# Fitting a two-helix minibinder to an oxidoreductase

The starting design is a 73-residue minibinder that lays two helices against the N-terminal helix of its target, a nitroreductase family deazaflavin-dependent oxidoreductase from the Terrabacteria group.

Target sequence: MPARTVMRMISGTHELWYRLSGGRIGGRLGHLPILLLTTTGRRSGRRLTTPLVYLPDGENLVIIASNGGSDRHPEWWLNLRSQPAAEVQIGPDTRAVVAHKAEGDERERLWRAVVELYHGYDEYRRMTSREIPVVVLTPKN

Starting design: SREETEGEYRNYTFLYNVYEESFRSLLRQKEAAREAGELTGERRREFERTEASFLRTRAAIEELLRELERRLQ

Co-folded model of the target and the binder:
Amino acid sequence: MPARTVMRMISGTHELWYRLSGGRIGGRLGHLPILLLTTTGRRSGRRLTTPLVYLPDGENLVIIASNGGSDRHPEWWLNLRSQPAAEVQIGPDTRAVVAHKAEGDERERLWRAVVELYHGYDEYRRMTSREIPVVVLTPKN
Amino acid sequence: SREETEGEYRNYTFLYNVYEESFRSLLRQKEAAREAGELTGERRREFERTEASFLRTRAAIEELLRELERRLQ
């Protein structure tokens, strides 16, 4: 089955789940909000679409480059470092965004918030010496 | 590249685990609604549609993971 078809199914399931929960973002693992991030490959120019857990922060969307606690950065983060313009899909909506890495006090605040959303991020942090990037996606329009 | 494939495999494995937990949460919520007498009409259909969507999506992720495993051999 093509990956694009799987990603469409993920979006459809997320929309149904969101509607069933009354439009609220869940606080338990089973209610984790998921977006589809599309980045531009830094060498190939090809588009890479990745399903990620996100945290809303005002108009921004926050995603974590944990890569499951690996010492290696995920490809989508390496792509964003090269080309910070990207697209996100949440439910039926696709939006243009621009990425930046949170630093200092912004990073500290957002890290605490994402750990509250999903405690597993603290476990990932302990598994690696790499500082896990906290990435903020800002709407482009 | 092999590294890109490994990264995809890790990402979809994480997503698979999230969907498994979400599915269990859905089933708990459905049972709670049934016990409260609230699993009727449109509410019941919403639960059933969401459940069916979870099952189809989970199966699709499993197939993609099997394909990625084959490419990593």
């Amino acid at each position: 089955m093509p990956a694009r078809t799987v990603m469409r199914m993920i979006s459809g399931t997320h929309e149904l789940w969101y509607r069933l929960s009354g439009g609220r973002i869940g606080g338990r693992l089973g209610h984790l909000p998921i977006l589809l991030l599309t980045t531009t490959g830094r060498r190939s120019g090809r588009r890479l679409t990745t399903p990620l857990v996100y945290l809303p922060d005002g108009e921004n969307l926050v995603i974590i480059a944990s890569n499951g606690g690996s010492d290696r950065h995920p490809e989508w983060w390496l792509n964003l470092r090269s080309q910070p313009a990207a697209e996100v899909q949440i439910g039926p909506d696709t939006r243009a965004v621009v990425a930046h890495k949170a630093e200092g006090d912004e990073r500290e605040r957002l890290w605490r918030a994402v750990v509250e959303l999903y405690h597993g991020y603290d476990e990932y942090r302990r598994m690696t010496s790499r500082e896990i990037p906290v990435v903020v996606l800002t709407p482009k329009n | 590249s092999r590294e890109e494939t490994e990264g995809e495999y890790r990402n979809y494995t994480f997503l698979y685990n999230v969907y498994e937990e979400s599915f269990r949460s859905l089933l708990r919520q459905k049972e709670a609604a049934r016990e409260a007498g609230e699993l009727t009409g449109e509410r019941r259909r919403e639960f059933e549609r969401t459940e069916a969507s979870f099952l189809r999506t989970r199966a699709a992720i499993e197939e993609l993971l099997r394909e990625l495993e084959r490419r990593l051999q």

The binder's first helix reaches from target I10 and W17 to L32, P51 and V53. Its second follows target V6, M9, T13, L16 and L20, with binder S53 and T57 hydrogen bonding to T13. Nothing here is measured in the laboratory: every structure and every effect on binding is a computed prediction.

Each candidate edits the current lead, the best design so far, and is compared with it. Edited positions belong to the binder, and the residues they touch to the target.

## The middle of the first helix

What follows from Y to Q at position 19 and S to N at position 22? Y19 touches target I10 and T13 and hydrogen bonds to the I10 backbone, while S22 only grazes W17 and H31.

The pair is predicted to be beneficial and carries forward. Q19 still touches I10, without the hydrogen bond, and N22 rests against W17. Asparagine's extra reach may help, though neither edit is tested alone.

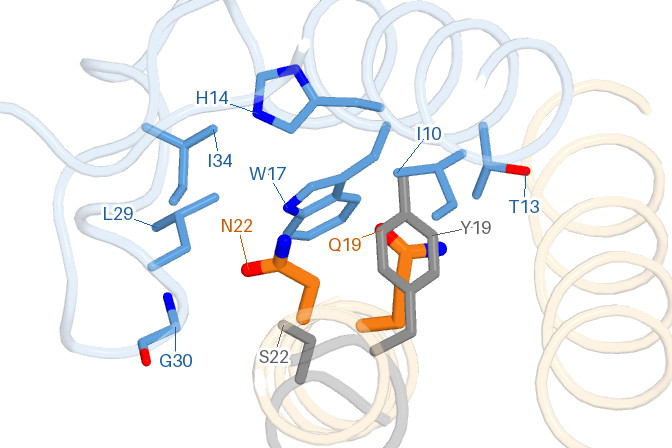
Y to Q at position 19 and S to N at position 22 near target I10, T13 and W17, with old side chains gray, new ones orange and target residues blue. Throughout, dashed lines are the polar contacts of just the one model drawn; only those that persist from model to model count as bonds in the text.

How about E to L at position 21 with S to N at position 25? E21 has no lasting partner, and S25 touches target W17.

The predicted effect is positive, making this the current lead. L21 meets target L32 and Y118, while N25 touches W17, R28 and L29 and hydrogen bonds to the G27 and G30 backbones. Both the nonpolar contact and the amide's bonds plausibly contribute.

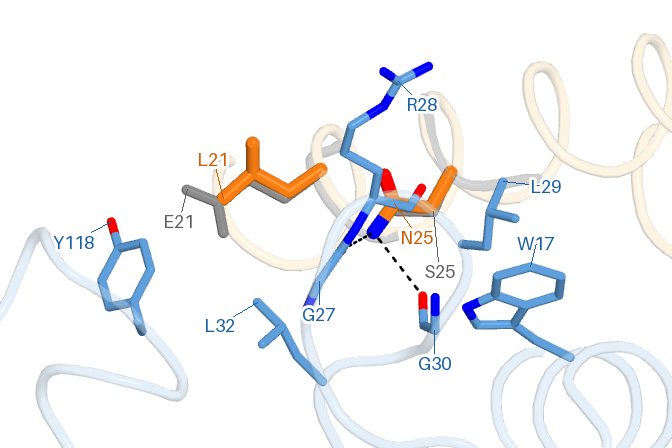
E to L at position 21 and S to N at position 25, beside target W17, G27, G30, L32 and Y118.

## Around target W17 and L20

What happens with V to Q at position 18 and T to V at position 50? V18 touches target L32 and V53, and T50 lies against L16, W17 and L20.

This candidate is inferior by the score and is dropped. The binder shifts, Q18 meets L29 instead, and V50 keeps threonine's partners. A polar amide may suit valine's nonpolar surroundings poorly.

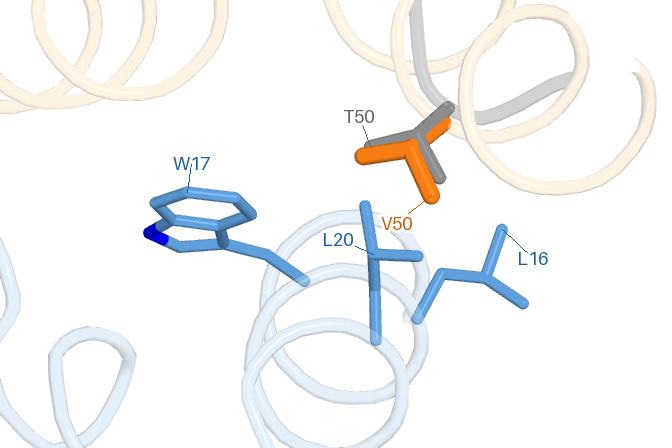
T to V at position 50, beside target L16, W17 and L20.

And T to V at position 50 with L to F at position 26? L26 leans on target W17, which T50 also touches.

The combination is predicted to be harmful. F26 adds L20 and V50 keeps the same neighbors, but binder L21 loses target L32 and binder N25 loses its bond to G27. Accommodating the ring may disturb these nearby contacts.

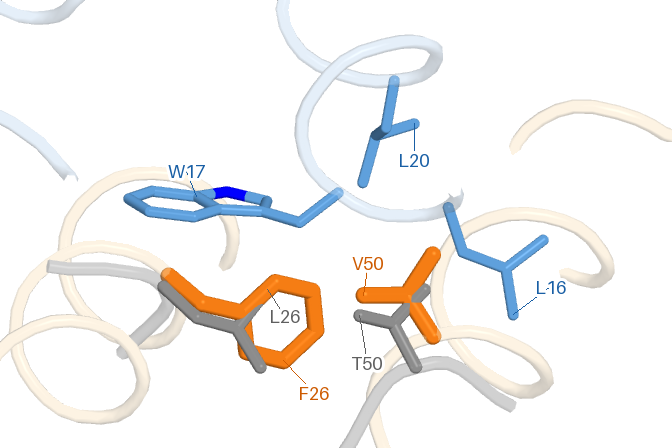
T to V at position 50 and L to F at position 26, with target L16, W17 and L20.

What comes of Q to Y at position 29 and I to L at position 61? Q29 touches target W17 and hydrogen bonds to the L29 backbone, and I61 touches I10.

Superior by the score, this candidate becomes the current lead. In a shifted pose, Y29 lies against target L20, S21, R24 and I25, and L61 spans V6 and I10. The broad ring probably suits the end of the target helix, although the leucine may share the credit.

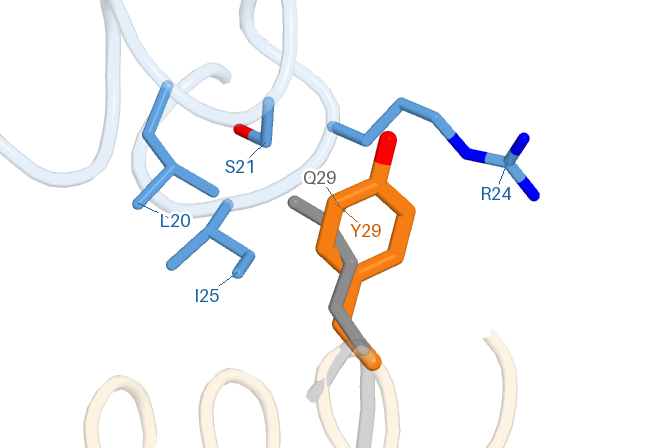
Q to Y at position 29, beside target L20, S21, R24 and I25.

How does N to S at position 22 fare with T to V at position 50? N22 now touches target W17 and I25, and T50 touches L16 and W17.

The predicted effect is strongly negative. S22 hydrogen bonds to H14 and V50 adds L20, yet binder positions 19, 22 and 23 all lose W17. The new bond apparently cannot replace the cover around that tryptophan.

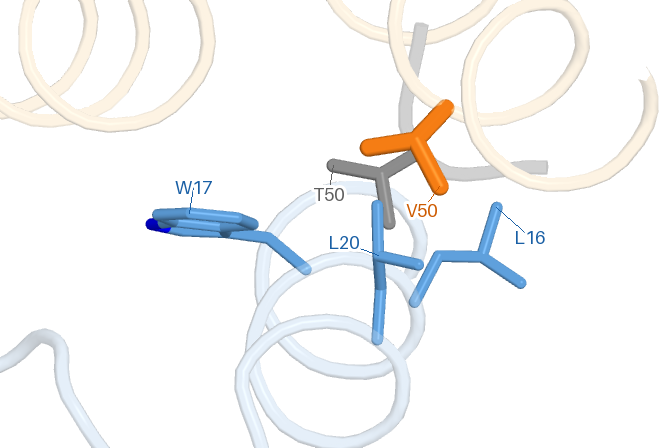
T to V at position 50, with target L16, W17 and L20.

What if N to S at position 22 comes with Q to H at position 19? Q19 touches target I10 and shares W17 with N22.

These edits are predicted to be highly deleterious. The binder moves, leaving H19 only brushing T13 and H14, and S22 only brushing H14 and W17. Neither replacement seems to fill the space as the amides do.

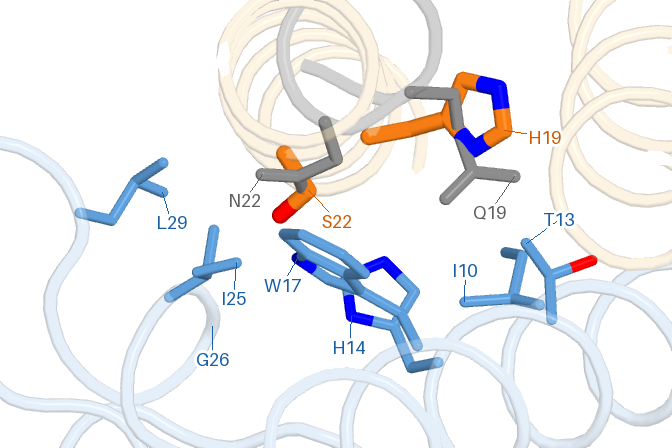
N to S at position 22 and Q to H at position 19, near target I10, T13, H14 and W17.

And N to S at position 22 with L to F at position 26? Both old residues touch target W17 and I25, and L26 also reaches L20.

By the score, this is far inferior. The pose changes, S22 hardly reaches W17, and F26 retains W17 and L20. Neither position holds I25, which may be part of the cost.

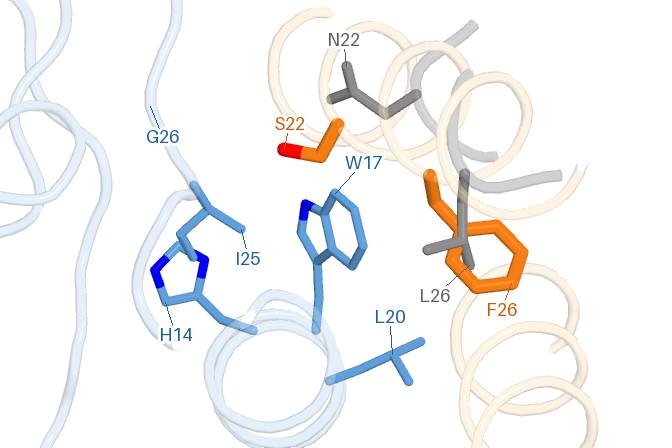
L to F at position 26 and N to S at position 22, near target W17, L20 and I25.

What about F to Y at position 23 and L to I at position 26? F23 rests on target W17, and L26 on W17, L20 and I25.

The pair is predicted to be deleterious. Y23 makes only glancing contact with W17, and I26 loses L20. An added hydroxyl and a relocated branch may each spoil a close nonpolar fit.

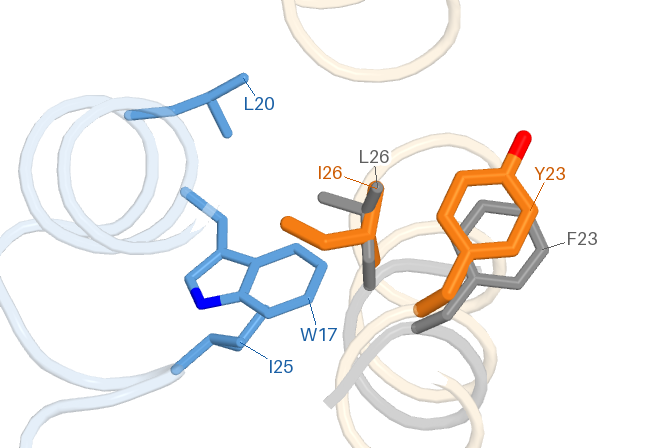
L to I at position 26 and F to Y at position 23, with target W17, L20 and I25.

## Along the target's N-terminal helix

What results from L to N at position 15 and T to M at position 57? L15 touches target M7 and I10. T57 touches M9 and I10 and hydrogen bonds to T13 and the M9 backbone.

This candidate is predicted to be very harmful. N15 keeps only I10, and M57 touches M9, I10 and T13 without either hydrogen bond. Losing threonine's hydroxyl and leucine's nonpolar surface could both matter.

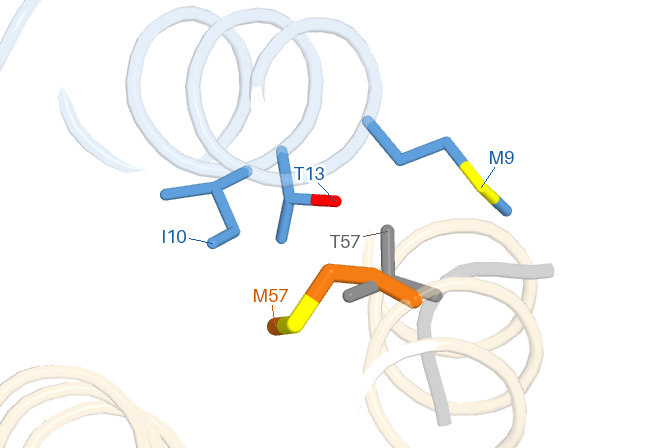
T to M at position 57, beside target M9, I10 and T13.

How do F to I at position 14 and L to W at position 61 fare? F14 touches target L29, and L61 sits against V6 and I10.

They are far inferior by the score. No reliable placement emerges, so contacts cannot explain the result. Tryptophan may simply be too bulky for leucine's site.

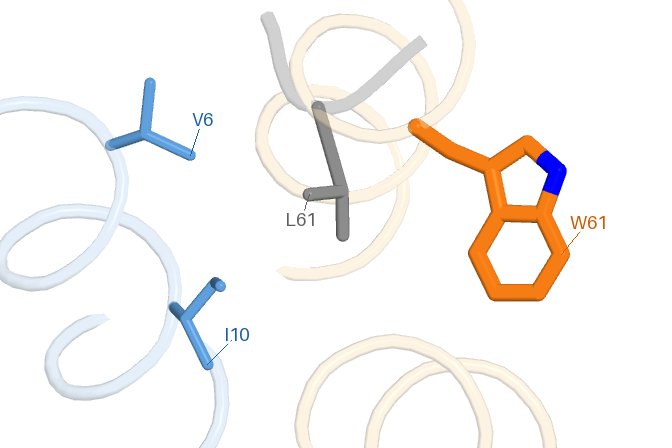
L to W at position 61, overlaid on the current lead's pose beside target V6 and I10.

What of Y to E at position 29 with F to N at position 54? Y29 covers target L20, S21, R24 and I25, and F54 touches W17.

A large negative effect is predicted, and the binder's position is too uncertain to assign contacts. Trading two rings for smaller polar groups plausibly removes surface that this hydrophobic helix needs.

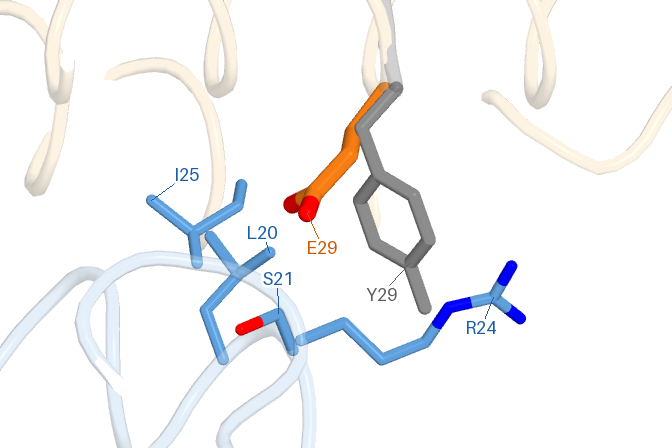
Y to E at position 29, overlaid on the current lead's pose beside target L20, S21, R24 and I25.

Where do Y to F at position 12 and N to A at position 22 take the design? Y12 touches target M7, and N22 touches W17 and I25.

Together they are predicted to be strongly deleterious. F12 spreads over A3, V6, M7 and I10, but A22 scarcely reaches H14 or W17, and binder Q19 and F23 lose W17. As with serine, a short side chain at 22 may loosen this cluster.

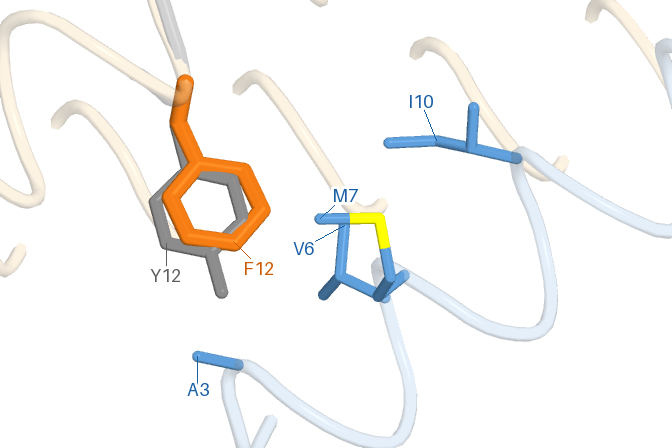
Y to F at position 12, with target A3, V6, M7 and I10.

## Target L29 and the edges of the interface

What do V to I at position 18 and R to F at position 49 bring? V18 touches target L29, while R49 only skims L16.

The candidate is much inferior by the score. F49 settles on L16, but the binder shifts, I18 has no consistent partner, and binder Q19 and F23 lose W17. Either larger nonpolar group could be displacing the first helix.

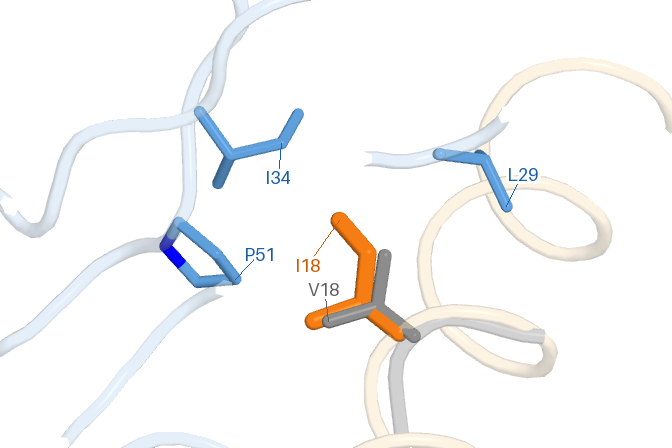
V to I at position 18, near target L29, I34 and P51.

What if Y to F at position 12 accompanies E to Q at position 62? Y12 touches target M7, and E62 makes no regular contact.

The predicted effect is sharply negative, with no dependable pose to explain it. Both candidates carrying F12 fare badly, so the tyrosine hydroxyl may matter, but neither isolates it.

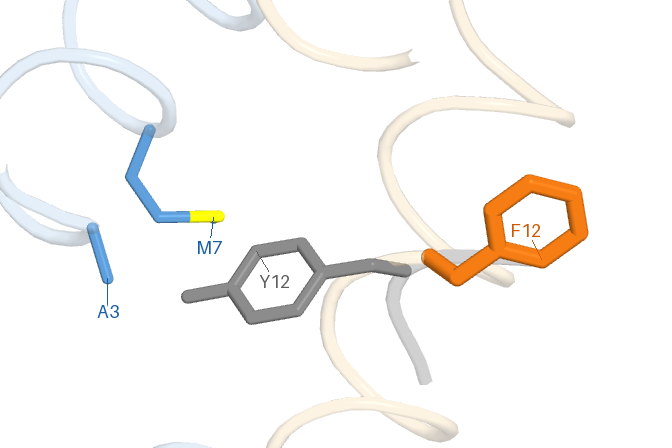
Y to F at position 12, overlaid on the current lead's pose beside target A3 and M7.

How about F to L at position 14 and N to I at position 25? F14 rests on target L29, and N25 now only grazes target I25.

This pairing is predicted to be very harmful. In an altered pose, L14 meets target V53 and Y118 and binder I25 meets W17, while binder Q19 loses I10 and W17. The new contacts seem to come at the expense of central ones.

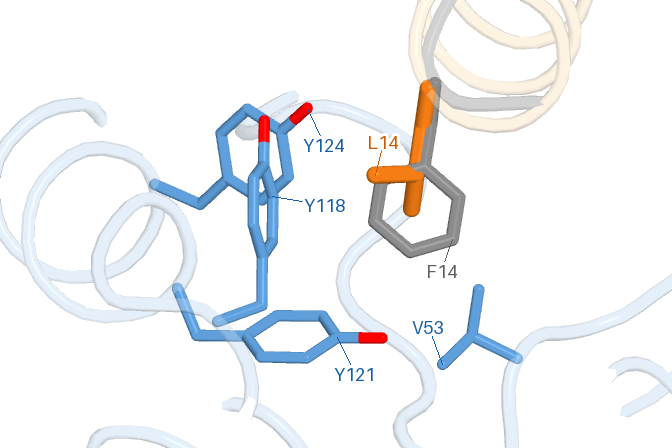
F to L at position 14, near target V53, Y118, Y121 and Y124.

What follows from N to S at position 25 and L to F at position 26? N25 lightly brushes target I25, which L26 touches along with W17 and L20.

The edits are predicted to be highly deleterious. The binder repositions, S25 hydrogen bonds to the G30 backbone, F26 lacks the I25 contact, and binder F14 and V18 leave target L29. Every candidate with F26 loses ground, suggesting that leucine fits better, though another edit is always present.

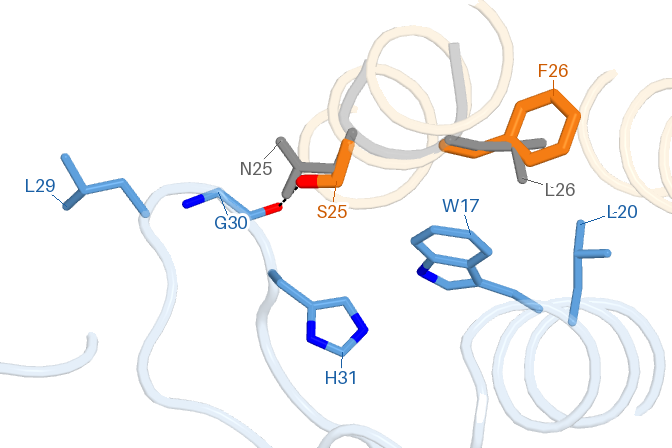
L to F at position 26 and N to S at position 25, near target W17, L20, L29 and G30.

## The whole interface

The best design is the one that introduces Y29 and L61, and it is far superior to the start by the score. It also carries Q19, L21, N22 and N25.

Final sequence: SREETEGEYRNYTFLYNVQELNFRNLLRYKEAAREAGELTGERRREFERTEASFLRTRAALEELLRELERRLQ

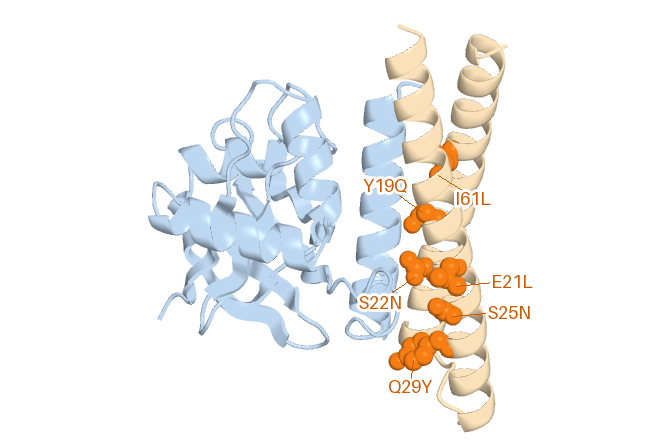
The final complex, with the target pale blue, the binder pale orange and side chains that differ from the start as orange spheres.

What does this target want from a binder? The predictions favor close cover of its N-terminal helix, especially W17. The binder surrounds that ring with amides at 19 and 22, phenylalanines at 23 and 54, leucine at 26 and threonine at 50. Tyrosine at 29 covers the helix's end and adjoining loop.

Toward the target's N-terminus, they favor binder leucines at 15, 61 and 64 and tyrosine at 12 against the patch around V6, M7 and I10, with small hydroxyl side chains at 53 and 57 bonding to T13. Binder F14 and V18 supply nonpolar contact with target L29. Binder L21 and N25 arrive with a predicted gain but make little contact in the final pose.

Because the edits come in pairs, single-position lessons remain inferences. The predictions disfavor shortening position 22, reshaping the leucine at 26, putting valine at 50, removing the hydroxyl at 57, and placing small polar groups at 15, 18, 29 or 54. They also disfavor new contacts at the edges that come with less cover of target W17 and I25.